Student: The target is a protein adenylyltransferase, with the sequence MNINEIKRKILPILLKYNVKKASIFGSYARGEQKETSDIDILVEFGEGKSLLDLVRLKYELEEVLGKKVDILTYNSIHPLLKERILNEAVNIL
The starting minibinder is MSEEEKEELARMGRKFLRENPDVASEELRRKAKGPPEEFLDALARHFAKNEEAFDRFMRFLSENGKDDLLFLVGKRYMEAYLEELRSQ

In silico complex, binder last:
Amino acid sequence: MNINEIKRKILPILLKYNVKKASIFGSYARGEQKETSDIDILVEFGEGKSLLDLVRLKYELEEVLGKKVDILTYNSIHPLLKERILNEAVNIL
Amino acid sequence: MSEEEKEELARMGRKFLRENPDVASEELRRKAKGPPEEFLDALARHFAKNEEAFDRFMRFLSENGKDDLLFLVGKRYMEAYLEELRSQ
């Protein structure tokens, strides 16, 4: 599965959850993914969303992708990781 | 996570607990003596409930030249955090 296929599969779900911004990072963004690789996704919700919505989104994305999804929000990135993640991220929304 | 990365992170976790006794709960000290995966899971769950401890461990890894492990810890932390929310 490549990054374009991931984008195509998840865009309807991201829109359903009122996600304003989304990116793929990690091995999929670098083109270094293996079949066992997790899909790493950054999201920014609109107002009125909670961390429970993030949990629901994670599992719905896992269902459609058939792979483990590691999900972060832009505000939840640890400062020591921020530059690395943001520099490699590929926008999808 | 590779077996080598797991072992290295467990060693760093044990070193962290020795140098930071205020973080070293009885459960963490006990798990530190056991299998690496169980110890790392216990650490991640602890960090999910104590963001200050998580921040200290991330900085500890960086100060000890283990920037290659930061991404792995960050992902385990977030996974544990979301799992804690789901189980409530």

Tutor: All structures and binding outcomes here are computed predictions, not measurements.

Student: Is the binder mutation F54→N an improvement?

Tutor: No, it is predicted to be a regression, so the starting design remains our reference. F54, in the binder's fourth helix, rests against H78 in a target loop. With asparagine, the binder cannot be placed on the target with confidence. A small polar side chain is probably a poor substitute for an aromatic ring against that histidine.

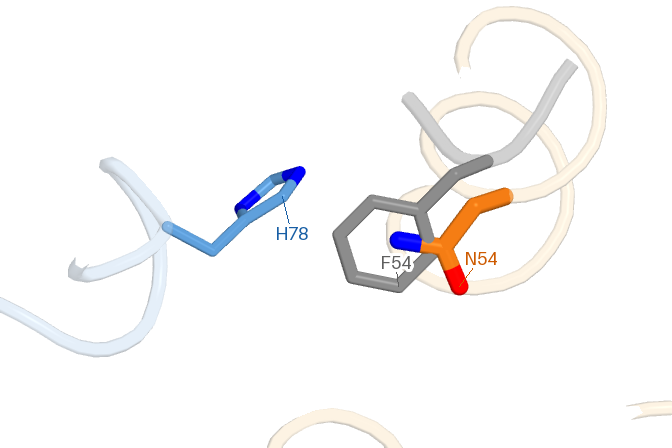
F54→N beside target H78, with the old side chain in gray, the new one in orange and the target in blue. Each close-up shows one of several predicted models, with close polar atoms joined by dashes; the text goes by what most predictions agree on, which may be fewer bonds.

Student: I need a binder at least as good as the reference. Does G74→Q clear that bar?

Tutor: Yes, and it is predicted to surpass it by far. G74, in the binder's fifth helix, only grazes target L81. Glutamine lies against target L72 and L81 and hydrogen-bonds to the backbone of target S76 and H78. It appears to fill an empty space while giving its amide polar partners. This mutant becomes the reference.

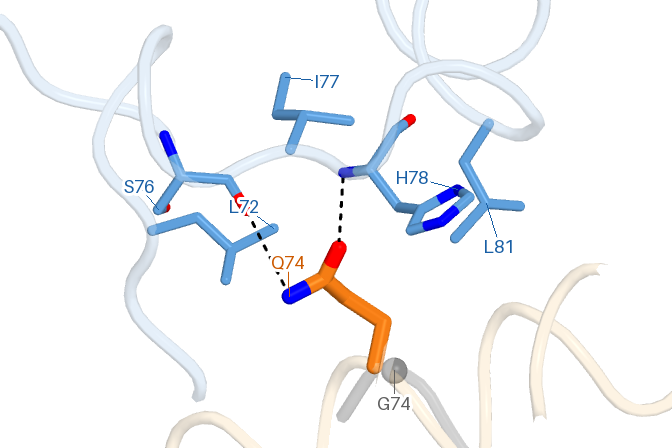
G74→Q among target L72, S76, I77, H78 and L81.

Student: Suppose M58→H were present. Would this be a poorer binder?

Tutor: Yes, a far poorer one in the prediction. M58, in the binder's fourth helix, nestles against target H78 and L81, whereas the mutant has no reliably modelled binding arrangement. The likely reason is that a rigid, polar ring cannot fit where flexible, nonpolar methionine does.

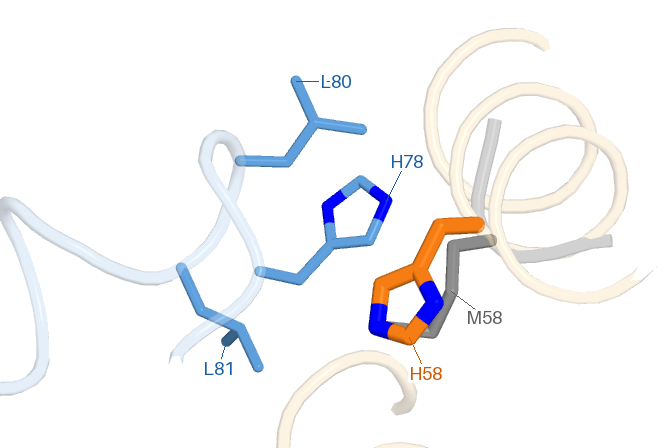
M58→H near target H78, L80 and L81.

Student: For R59→I with D67→E, in which direction does binding move?

Tutor: In neither: predicted binding is about the same, and the reference stays. Binder position 59, in the fourth helix, is peripheral: arginine brushes target H78 and L80, and isoleucine only L80. Binder position 67, in the fifth helix, keeps its hydrogen bond to target R84. That bond uses the binder's backbone, which may be why either acid serves.

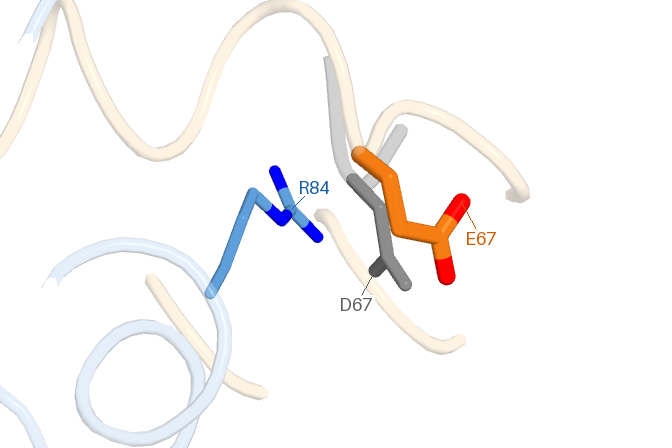
D67→E beside target R84.

Student: Does M78→L with Y81→L make the binder stick better?

Tutor: No, it makes predicted binding much worse. Both sit in the binder's fifth helix. Leucine at 78 keeps methionine's contact with target L72 but not with S76, and leucine at 81 loses the tyrosine's steady hold on target L51. Binder L82 shifts from target L54 to L51, and binder K75 gains a salt bridge to target D38. The leucines may lack the necessary reach, though their effects cannot be separated.

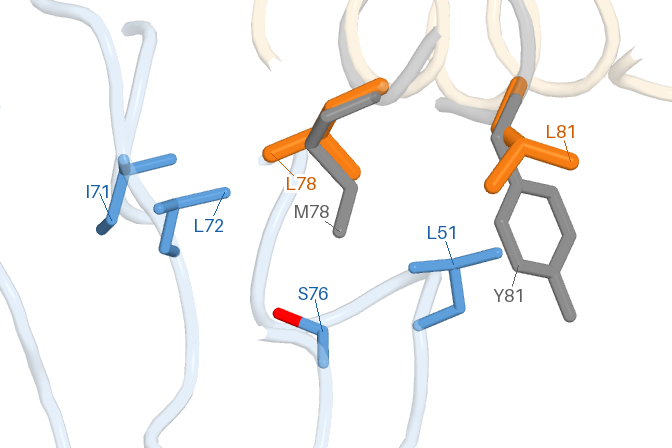
M78→L and Y81→L with target L51, I71, L72 and S76.

Student: What would you expect L70→V with R86→K to do to binding strength?

Tutor: I would expect them to weaken it greatly. Both fifth-helix positions keep their partners: valine still meets target L81, and lysine still lies against target V55 and Y59, hydrogen-bonding to the latter. Elsewhere, however, binder M58 loses target L81, binder F71 loses target D40, and binder Q74 loses its bond to target S76. This suggests that the interface settles differently.

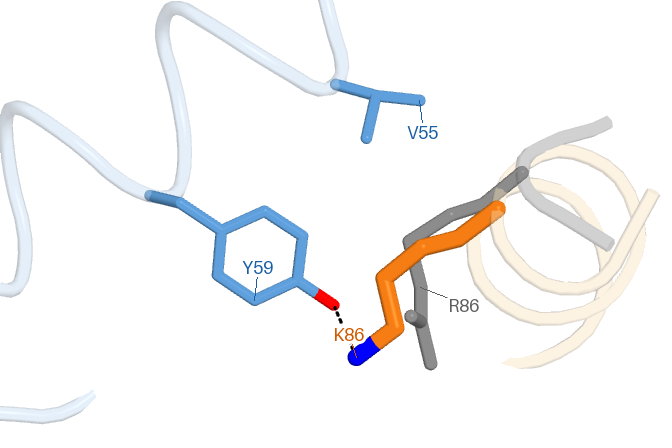
R86→K beside target V55 and Y59.

Student: Does K75→T represent an improvement?

Tutor: No, predicted binding is neither better nor worse, so the reference keeps lysine. From the binder's fifth helix, K75 forms salt bridges with D40 and D70 on the target's strands. Threonine gives these up but still touches target D70. Perhaps the bridges barely repay the cost of taking charged groups away from water.

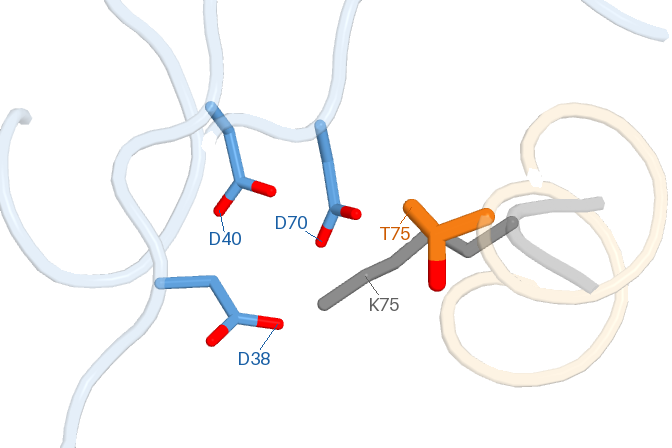
K75→T near target D38, D40 and D70.

Student: Is the mutant with F71→Y and Q74→L at least as good as the reference?

Tutor: No, it is predicted to fall far short. Binder F71, in the fifth helix, contacts target F25, D40 and I85. Tyrosine keeps F25 and I85 and hydrogen-bonds to D40, while binder K75 gains a bridge to target D38. Leucine at 74 retains only target L81, and its side chain cannot bond to the target's backbone. That loss is a plausible cause, but the tyrosine may contribute.

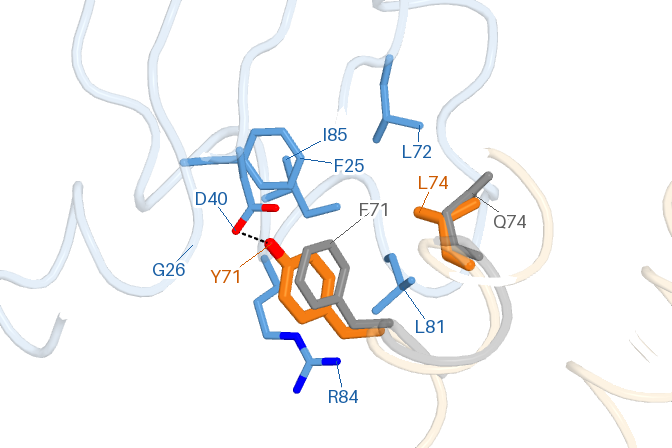
F71→Y and Q74→L with target F25, D40, L72, L81 and I85.

Student: Suppose the binder carried F54→H and Q74→S. Would it be poorer?

Tutor: Yes, it is modelled as far poorer. Histidine at 54 only skims target H78, where phenylalanine sits snugly. Serine at 74 hardly reaches target L72, H78 and L81, and makes none of glutamine's backbone bonds. Binder R86 also loses its hydrogen bond to target Y59. Polarity without length seems insufficient at 74, although either mutation could be costly.

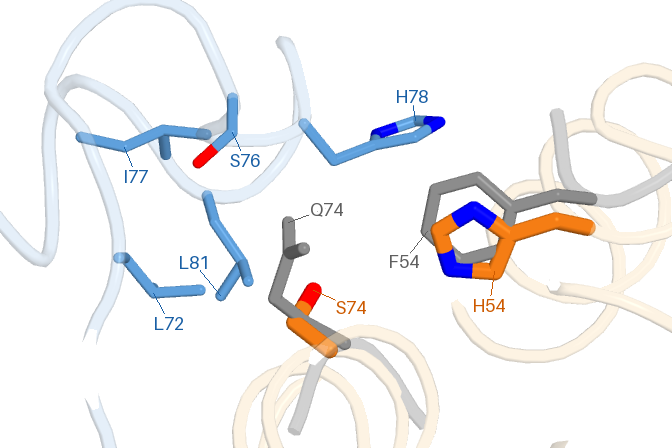
Q74→S and F54→H with target L72, S76, H78 and L81.

Student: Which way does binding go with L82→W and L85→F?

Tutor: Sharply downward, in the prediction. Near the end of the binder's fifth helix, L82 contacts target L54 and V55, and L85 contacts target L51. Tryptophan adds target K58, and phenylalanine adds target L52 and V55. Binder K75 gains a bridge to target D38, while binder R86 loses target V55. The added contacts do not explain the drop; possibly the large rings crowd this target helix.

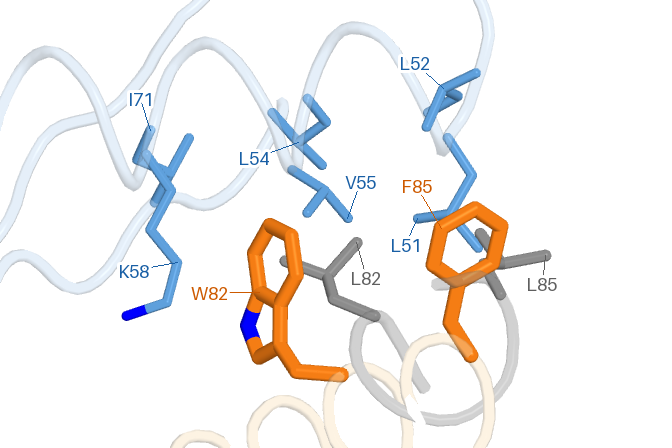
L82→W and L85→F against target L51, L52, L54, V55 and K58.

Student: Does M58→V with L70→I give a tighter hold on the target?

Tutor: No, computed binding is much worse. Valine at 58 keeps target H78 but trades target L81 for L80, while isoleucine at 70 still meets L81. Binder F54 comes away from target H78, and binder F71 from target D40. Both new residues branch close to the backbone, which may suit these helices and their packing poorly.

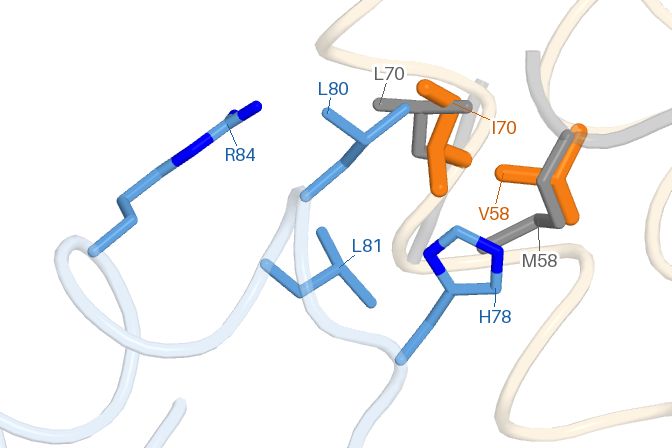
M58→V and L70→I near target H78, L80, L81 and R84.

Student: What, if anything, should Q74→Y do to binding strength?

Tutor: It is predicted to weaken it greatly. Tyrosine lies against target L72, H78 and L81 and keeps the bond to the backbone of target S76, but loses the one to H78. Binder L82 also moves from target L54 to K58. I infer that a bulky ring with a hydroxyl cannot reproduce the fit of glutamine's amide.

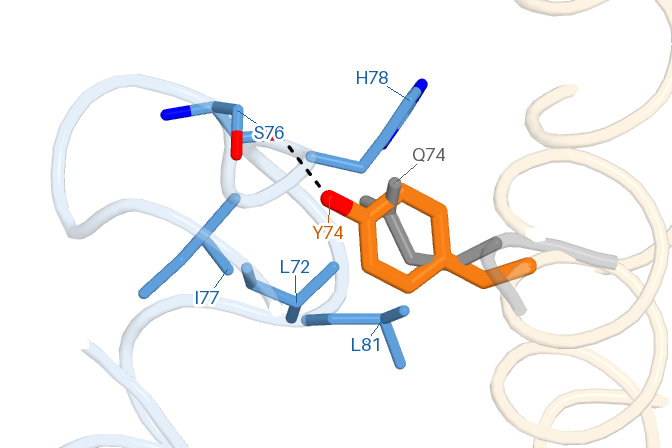
Q74→Y among target L72, S76, I77, H78 and L81.

Student: Is D67→E with L85→A an improvement?

Tutor: Yes, a predicted improvement, and both mutations enter the reference. Glutamate at 67 only brushes target R84 here, without the backbone hydrogen bond. Alanine at 85 still touches target L51, which binder L82 now reaches too. A smaller side chain may let the helices sit closer. D67→E makes little difference when paired with R59→I, which points toward the alanine, but no mutant isolates it.

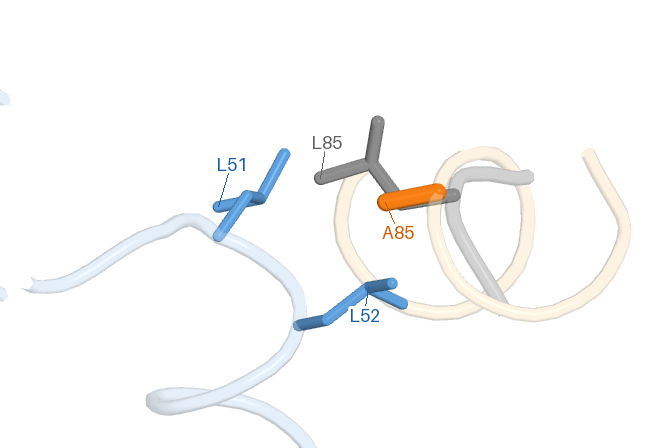
L85→A beside target L51 and L52.

Student: Does F71→L with E79→R at least match that reference?

Tutor: Yes, and it is predicted to surpass it, so this mutant becomes the reference. Leucine at 71 leaves target F25, D40 and I85 for target L81. At binder position 79, also in the fifth helix, glutamate's salt bridge to target K68 gives way to arginine's bridges to target D38 and D70. A positive charge plausibly suits this acidic patch, but the gain belongs to the pair.

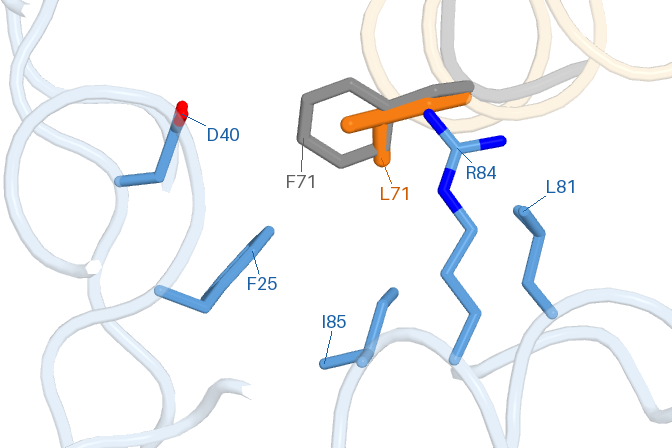
F71→L among target F25, D40, L81, R84 and I85.

Student: Suppose L70→V alone were added. Would the binder be poorer?

Tutor: Yes, poorer by prediction, so leucine stays. Valine still touches target L81, but binder M58 loses that same residue, even as binder R86 gains a hydrogen bond to target Y59. M58 suffers this loss in the earlier mutant containing L70→V too, suggesting that binder L70 supports the packing around it.

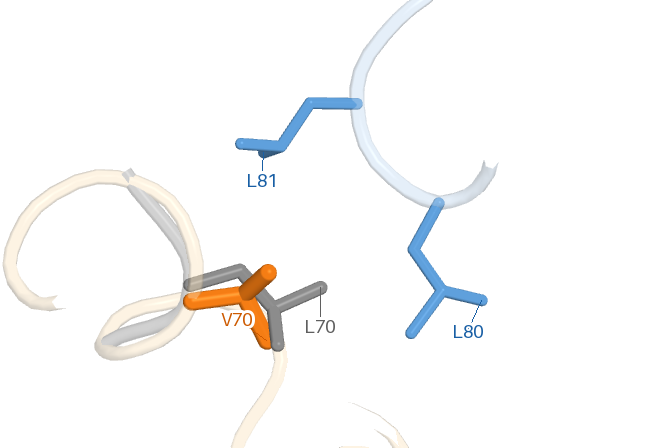
L70→V beside target L80 and L81.

Student: For Q74→G with R79→E, what is the direction of any change?

Tutor: Downward: modelled binding deteriorates greatly. Glycine loses the backbone bonds to target S76 and H78 and the contact with target L72, and scarcely meets target L81. Glutamate exchanges the bridges to target D38 and D70 for one to target K68, and sits near the like charge of D70. Given the effect of G74→Q alone, losing glutamine probably explains much of this, and repulsion may add to it.

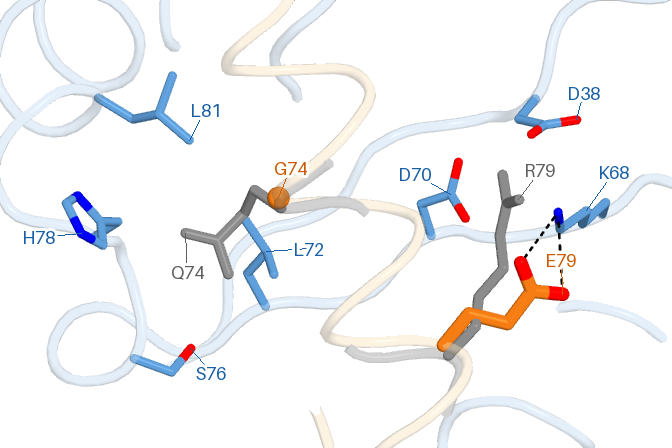
Q74→G and R79→E with target D38, K68, D70, L72, S76, H78 and L81.

Student: Which design ranks best overall?

Tutor: The one carrying D67→E, F71→L, G74→Q, E79→R and L85→A. It is predicted to bind far better than the start, with a confidently modelled interface. Its sequence is MSEEEKEELARMGRKFLRENPDVASEELRRKAKGPPEEFLDALARHFAKNEEAFDRFMRFLSENGKEDLLLLVQKRYMRAYLEEARSQ

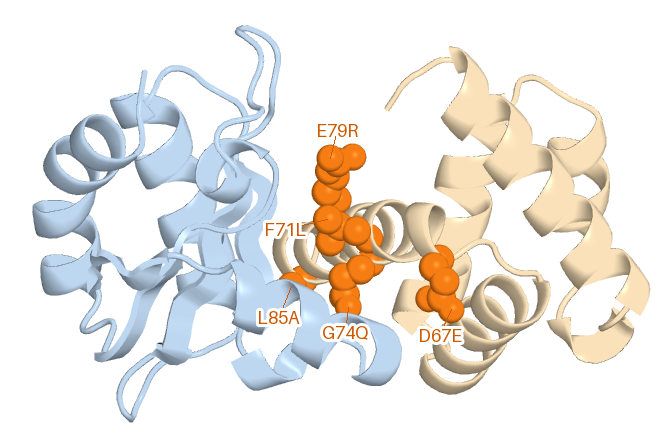
The whole final complex, with the target in pale blue, the binder in pale orange and side chains that differ from the start as orange spheres.

Student: So what does this target want from a binder?

Tutor: Most clearly, the predictions favor glutamine at binder position 74, lying against target L72 and L81 and bonding to the backbone of target S76 and H78. Around target H78 and L81, they favor an aromatic ring at binder position 54, flexible methionine at 58 and leucine at 70. Further along, the best design keeps binder M78 against target L72 and S76, and binder Y81, L82 and R86 along the target helix running through L51 and Y59.

From paired mutations, they also favor a small residue at binder position 85, and leucine at 71 together with arginine at 79, facing target D38 and D70. Binder positions 59, 67 and 75 appear more tolerant.

They disfavor replacing binder Q74, putting polar residues at 54 or 58, and shortening 70 to valine. With less certainty about individual blame, they also argue against valine at 58, isoleucine at 70, leucines at 78 and 81, and large rings at 82 and 85, even though those rings touch more of the target.